Nanobody mutations at the surface of a RibD C-terminal domain protein

The nanobody covers a mixed surface on its target, the riboflavin biosynthesis protein RibD C-terminal domain protein. Helices supply aromatic and methionine side chains along with some charged ones, while strands and loops add polar groups and backbone.

Target sequence: MRKLIYGINVSLDGCCDHTKFSGGDDIHDYFRELMLDVDLIIYGRKTYELMVPFWPQVAHAQSMNKSANAFASTFASIKRLLVSRTINQIDDEYTTLIKDNLQEEILKLKQQPGKSISTGGIELPARLIELGLVDEFHILVHPVIVGEGRRLFTEMHLPENLGLNLTATKTLPSGCIALRYEKA

Starting nanobody sequence: AVQLQASGGGFVQPGGSLRLSCAASGFTFSIYIMGWFRQAPGKEREFVSYISLSGSITYYEDSVKGRFTISRDNSKNTVYLQMNSLRAEDTATYYCAAGYFPFFGGISFVYWGQGTQVTVSS

Computed backbone of the complex, before any changes:
Amino acid sequence: MRKLIYGINVSLDGCCDHTKFSGGDDIHDYFRELMLDVDLIIYGRKTYELMVPFWPQVAHAQSMNKSANAFASTFASIKRLLVSRTINQIDDEYTTLIKDNLQEEILKLKQQPGKSISTGGIELPARLIELGLVDEFHILVHPVIVGEGRRLFTEMHLPENLGLNLTATKTLPSGCIALRYEKA
Amino acid sequence: AVQLQASGGGFVQPGGSLRLSCAASGFTFSIYIMGWFRQAPGKEREFVSYISLSGSITYYEDSVKGRFTISRDNSKNTVYLQMNSLRAEDTATYYCAAGYFPFFGGISFVYWGQGTQVTVSS
């Protein structure tokens, strides 16, 4: 079965607020390497609207530095699945829309041949975790304490603790620590 | 050359309103996230608000939520900040910026305007 993987950046104190920290070349390179084993990306509306109009344009124009351009090219080559009840029309040939039956659609995709499926953001991954659909957690911890803001994993309801097994770690030059967890 | 020209600042009494504008040129405005920041004398620059490229997603710092409204007009390459119920602590130089979402959280703002002064005093 194909794996569904979740990648996310957090602060040392669990904040995932977009406005509290920024990326660098080593972080772009790290997530690009993850995407090499991914052939489908699943986004909710907010993450789609932040990522999908921008990064393919960077890939086309090669308008940033070497690491960012390489990330953009890898991102642009991957098919996308948009989960939204409010969007009715997609102009992007690489994007397919899902409005209903999220669990059934994802289970069907996981049973097909292919590489890993990835997701990002906060709201949609929370729903996928609640449904037991996320197989791997790729947490990039930034060396910053925010002390406020939206906290990762607090906007979900789990009937019991979700046990995880650590399967890999990596330290990045920026001081970030990459953690890979699998469901126990 | 990239330019972000902020305007619309001025003097206003507490409880008053101002509308800031930021006209952009030299880059593809319609694909960038646009934001507003402010800096009071002797303080660090702080985030105020951002708006996604289509305008469908907005975000506000808690201290301005409910009082400030960000908007954009992609046909005019312009972002706006409507500031209502102004307070003395809103006094600052206001800067517009253009940025993008780098996949891993945090918006990276890469183009910055010169700013416009807002002064709230009785």

The structures and binding changes described here may be plausible, but all are computed rather than measured. Numbering runs sequentially along each chain, not by an antibody scheme. Mutations are always in the nanobody, and each design is compared with its parent, the best design up to that point.

1. What follows from I to V at position 57 in CDR2 and F to E at position 104 in CDR3? I57 rests on target K46, while F104 touches target F31 and hydrogen-bonds through its backbone to N9. Computed binding is about level, so the parent stays. V57 still meets K46, and E104 keeps the N9 bond, lies against target I8 and G120, and bonds to the G121 backbone. The polar contact may offset the lost aromatic one.

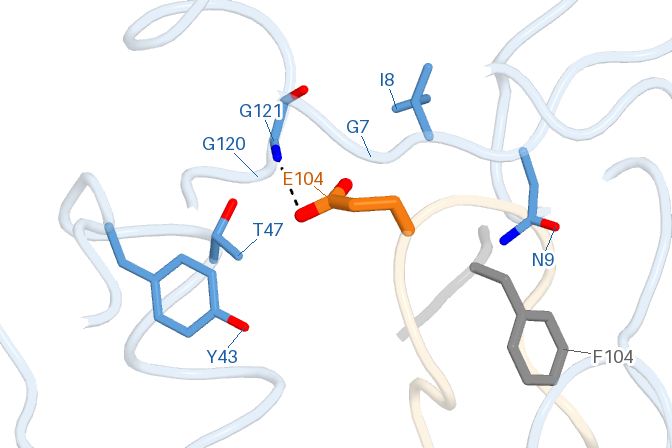
F to E at position 104 is shown near target I8, N9 and G121, with the old side chain gray, the new one orange and target residues blue. Only one of the repeated predictions is pictured each time, with dashes for its possible hydrogen bonds; some don't hold up in repeat predictions, and the text doesn't count them.

2. Nanobody Y50 lies against target T19, and G105 grazes target N9 and H18. How do Y to T at position 50 and G to Q at position 105 fare? Computed binding goes down. No reliable pose emerges, so lost ring packing and crowding by glutamine are only possible explanations.

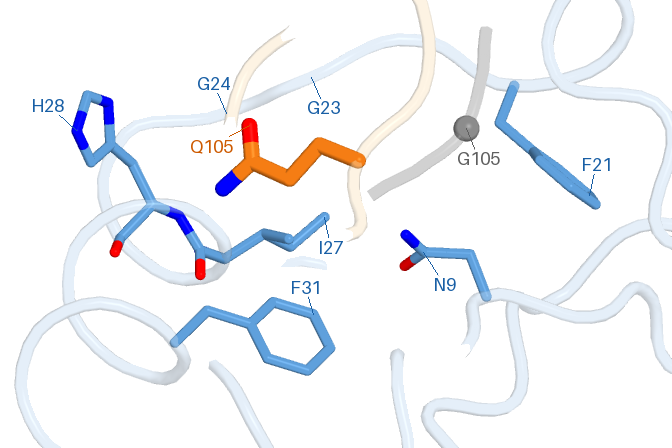
G to Q at position 105 appears near target N9, F21 and H28.

3. What about S to W at position 52, which skims target L50, with F to L at position 103, which nestles against target F31, M51 and F71? The pair lowers computed binding and leaves the pose uncertain. Tryptophan may be too bulky, or leucine may fill the hydrophobic patch less well.

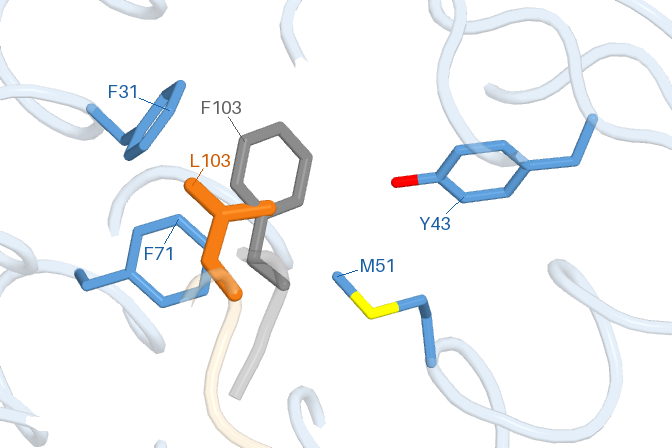
F to L at position 103 is drawn among target F31, Y43, M51 and F71.

4. Nanobody I33 in CDR1 touches target L50, and F104 meets target F31 and N9. What comes of I to R at position 33 and F to A at position 104? Computed binding falls. The complex cannot be placed with confidence, but a charge beside leucine or the removal of a large side chain could be responsible.

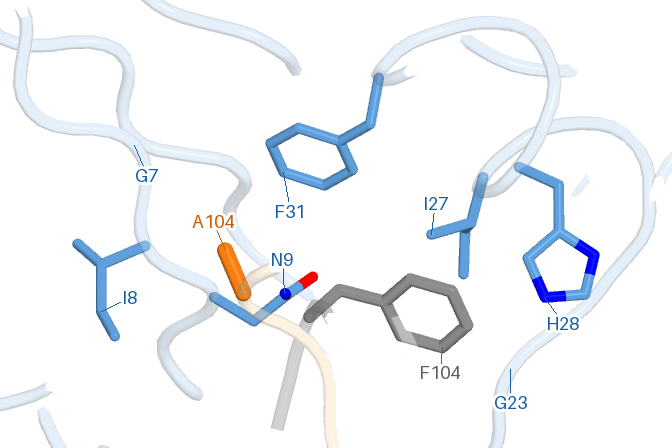
F to A at position 104 is shown near target I8, N9 and F31.

5. Nanobody Y32 and Y100 both lean on target F54, and Y100 also reaches W55 and M64. What happens with Y to Q at position 32 and Y to R at position 100? Computed binding drops sharply, and there is no dependable pose. This aromatic patch probably prefers rings to flexible polar side chains, though the two effects cannot be separated.

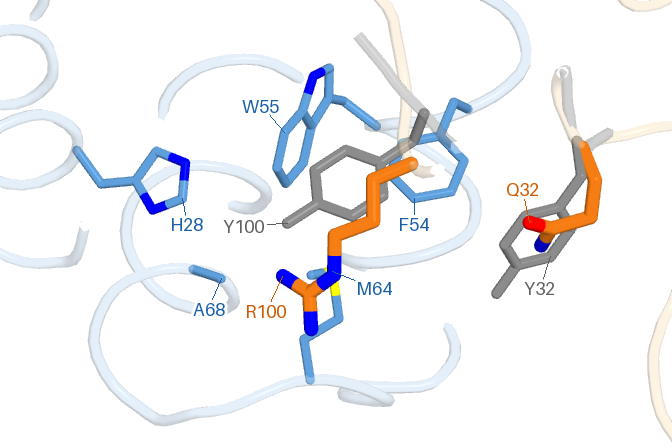
Y to Q at position 32 and Y to R at position 100 are laid onto the parent's pose near target F54, W55 and M64.

6. In CDR2, L53 sits on target P53 and I57 on target K46. What do L to A at position 53 and I to V at position 57 do? Computed binding goes up greatly, and this design becomes the parent. A53 still touches the proline, V57 reaches target E49 as well as K46, and nanobody S54 gains a hydrogen bond to E49. Smaller side chains may let the loop settle closer to the helix.

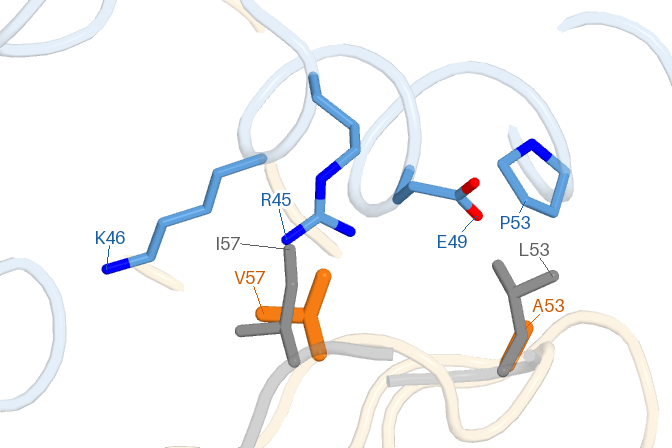
L to A at position 53 and I to V at position 57 appear with target R45, K46, E49 and P53.

7. How does this parent respond to F to E at position 104 and S to T at position 108? Here F104 touches target G7 and F31 and bonds through its backbone to N9, while S108 brushes target S22 and G23. Computed binding rises, and both mutations are carried forward. E104 keeps the N9 bonds, contacts target I8 and G120, and hydrogen-bonds to Y43 and the G121 backbone. T108 bonds to the backbone of target F21 and G23, and nanobody G105 gains a backbone bond with target D17. This polar network probably anchors CDR3, but neither mutation can take the credit alone.

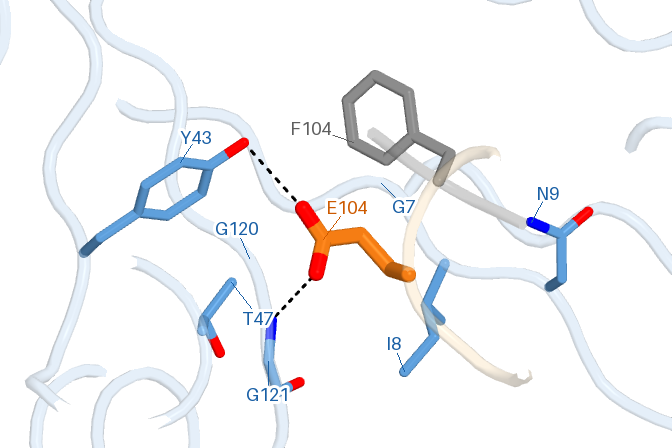
F to E at position 104 is drawn with target N9, Y43, G120 and G121.

8. Nanobody E104 now bonds to target N9, Y43 and G121, while G106 lightly touches target D17, H18 and F21. What results from E to I at position 104 and G to D at position 106? Computed binding goes down steeply. I104 contacts target G7, I8, N9 and F31 but cannot form side-chain hydrogen bonds. D106 bonds to the backbone of target H18 and T19, yet brings its negative charge close to D17. Nanobody G105 and I107 lose their backbone bonds to that loop, suggesting that repulsion or crowding displaces CDR3.

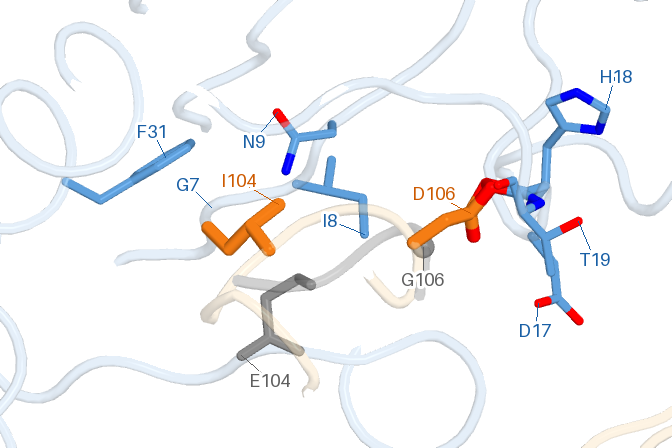
E to I at position 104 and G to D at position 106 are shown with target N9, D17, H18 and F31.

9. Nanobody V57 rests on target K46 and E49. What does V to Y at position 57 do alone? It reduces computed binding. Tyrosine touches K46 and hydrogen-bonds to it but gives up E49, so a compact fit seems to matter more than the added bond.

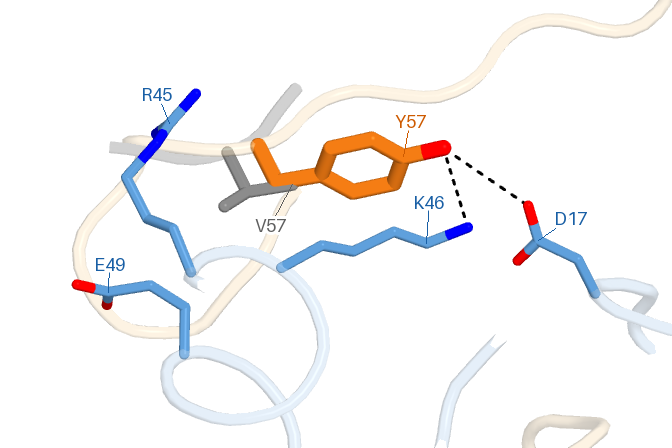
V to Y at position 57 appears beside target D17, R45, K46 and E49.

10. What is the effect of P to M at position 102, where proline makes only glancing contact with target G23, H28, W55 and F71? Computed binding goes up, making this the parent. M102 lies along target S22, G23 and I27, probably filling underused space. Other contacts shift too: nanobody Y59 bonds to target D17 and F103 meets target M51, while E104 loses its bond to target Y43 and G105 its bond to D17.

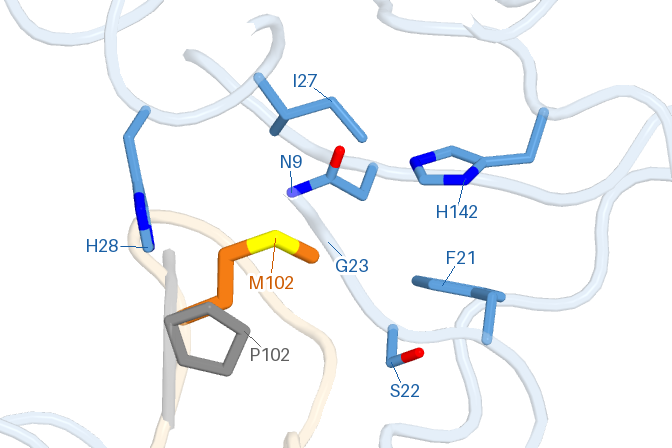
P to M at position 102 is drawn near target S22, G23, I27 and H28.

11. Nanobody A53 touches target P53. How does A to I at position 53 turn out? The loss in computed binding is large. Isoleucine touches the same proline, so the contacts do not explain it. Since leucine also occupies this position in the parent of design 6, a reasonable inference is that bulk here holds CDR2 away from the target.

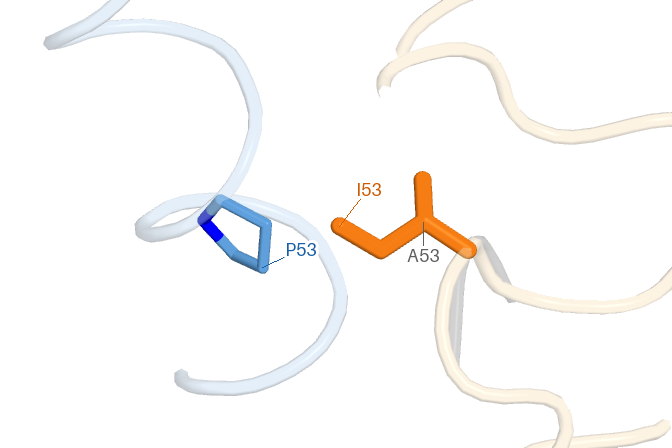
A to I at position 53 is shown beside target P53.

12. Nanobody Y100 contacts target H28, F54, W55 and M64, while F103 contacts target F31, M35, M51 and F71 and bonds through its backbone to N9. What about Y to N at position 100 with F to L at position 103? Computed binding declines. N100 retains only F54 and W55, and L103 keeps M51 but shifts toward target Y43, T47, G120 and G121. Poorer hydrophobic packing at either site could account for this.

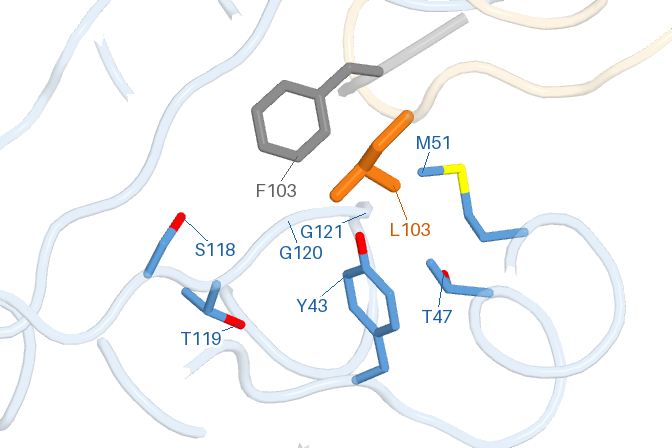
F to L at position 103 appears with target Y43, T47, M51 and G120.

13. What follows from I to G at position 31, which rests on target F54 and Q57, and F to M at position 103, which sits among target F31, M35, M51 and F71? Together they bring computed binding down. G31 only skims the helix, and M103 loses M51 and the backbone bond to target N9. Glycine probably leaves a gap, and methionine may be an incomplete substitute for the ring.

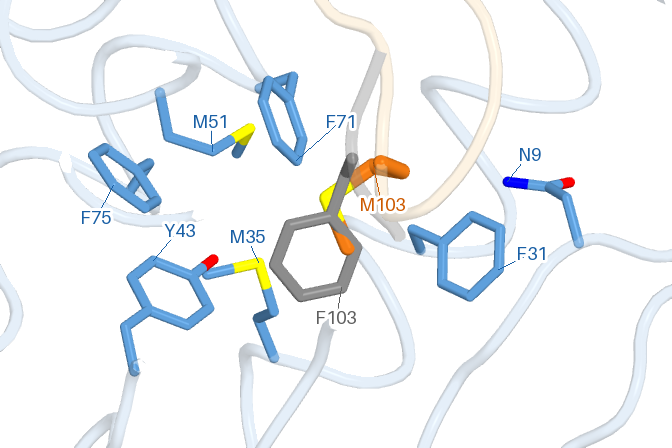
F to M at position 103 is drawn among target F31, M35, M51 and F71.

14. Nanobody Y59 bonds to target D17 and lies against D17 and T19, while Y100 spans target H28, F54, W55 and M64. How do Y to T at position 59 and Y to V at position 100 fare? Computed binding falls far below the parent's. T59 merely grazes target K46, and V100 keeps only F54. The short branched side chains apparently lack the reach of tyrosine.

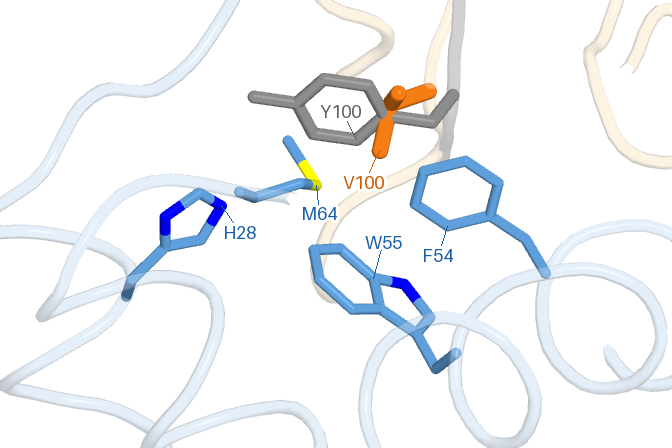
Y to V at position 100 is shown with target H28, F54, W55 and M64.

15. Nanobody F101 touches target H18, L50 and M51, and its backbone bonds to W55. What does F to S at position 101 do? Computed binding hardly moves, and the parent is kept. Serine preserves the L50 contact and the W55 bond, while nanobody F109 picks up target T19, Y59 loses T19 and its D17 bond, and E104 loses a bond to target N9. The backbone may matter more than the ring here.

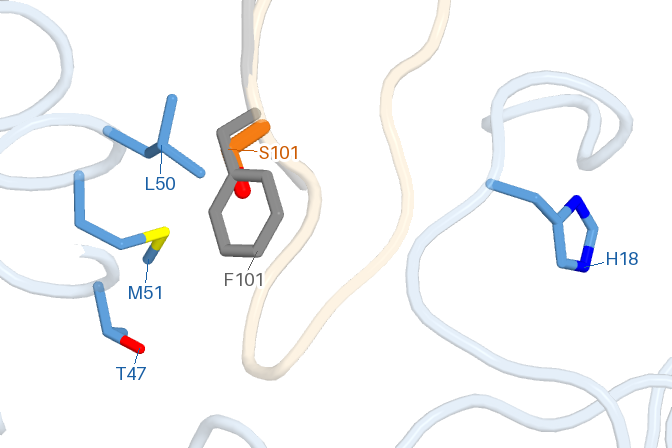
F to S at position 101 appears near target H18, T47, L50 and M51.

The best overall is design 10, with computed binding far above that of the start. It carries L to A at position 53, I to V at position 57, P to M at position 102, F to E at position 104 and S to T at position 108.

Its sequence: AVQLQASGGGFVQPGGSLRLSCAASGFTFSIYIMGWFRQAPGKEREFVSYISASGSVTYYEDSVKGRFTISRDNSKNTVYLQMNSLRAEDTATYYCAAGYFMFEGGITFVYWGQGTQVTVSS

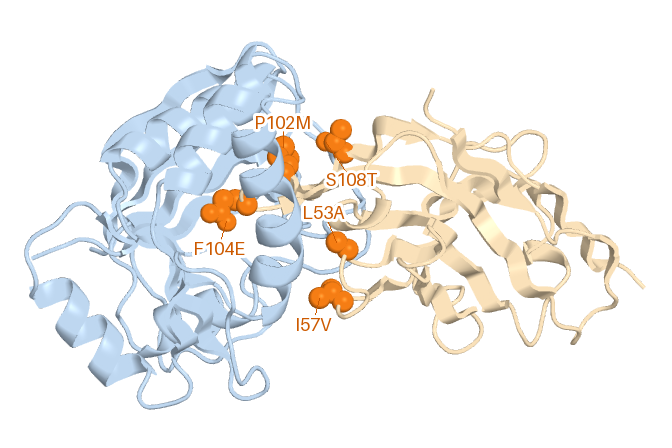
The whole complex shows the target in pale blue and the nanobody in pale orange, with side chains that differ from the start as orange spheres.

The predictions favor a CDR3 that combines hydrophobic packing with backbone hydrogen bonds to target N9, H18 and W55. Methionine at position 102, beside target I27, raises computed binding by itself, while position 101 tolerates serine. Tyrosine at 100 suits target F54 and W55, and phenylalanine at 103 suits target F31, M51 and F71, although both are tested only in paired mutations. Glutamate at 104 and threonine at 108 are favored together, even though the glutamate's side-chain hydrogen bonds do not persist in the best design.

In CDR2, the predictions favor alanine at 53 and compact valine at 57 against the target helix. Paired mutations also support keeping nanobody I31, Y32, I33, Y50 and Y59. The clearest thing to avoid is bulk at 53 or 57, followed, with less certainty, by an acid at 106 beside target D17 and loss of the rings at 59, 100 or 103.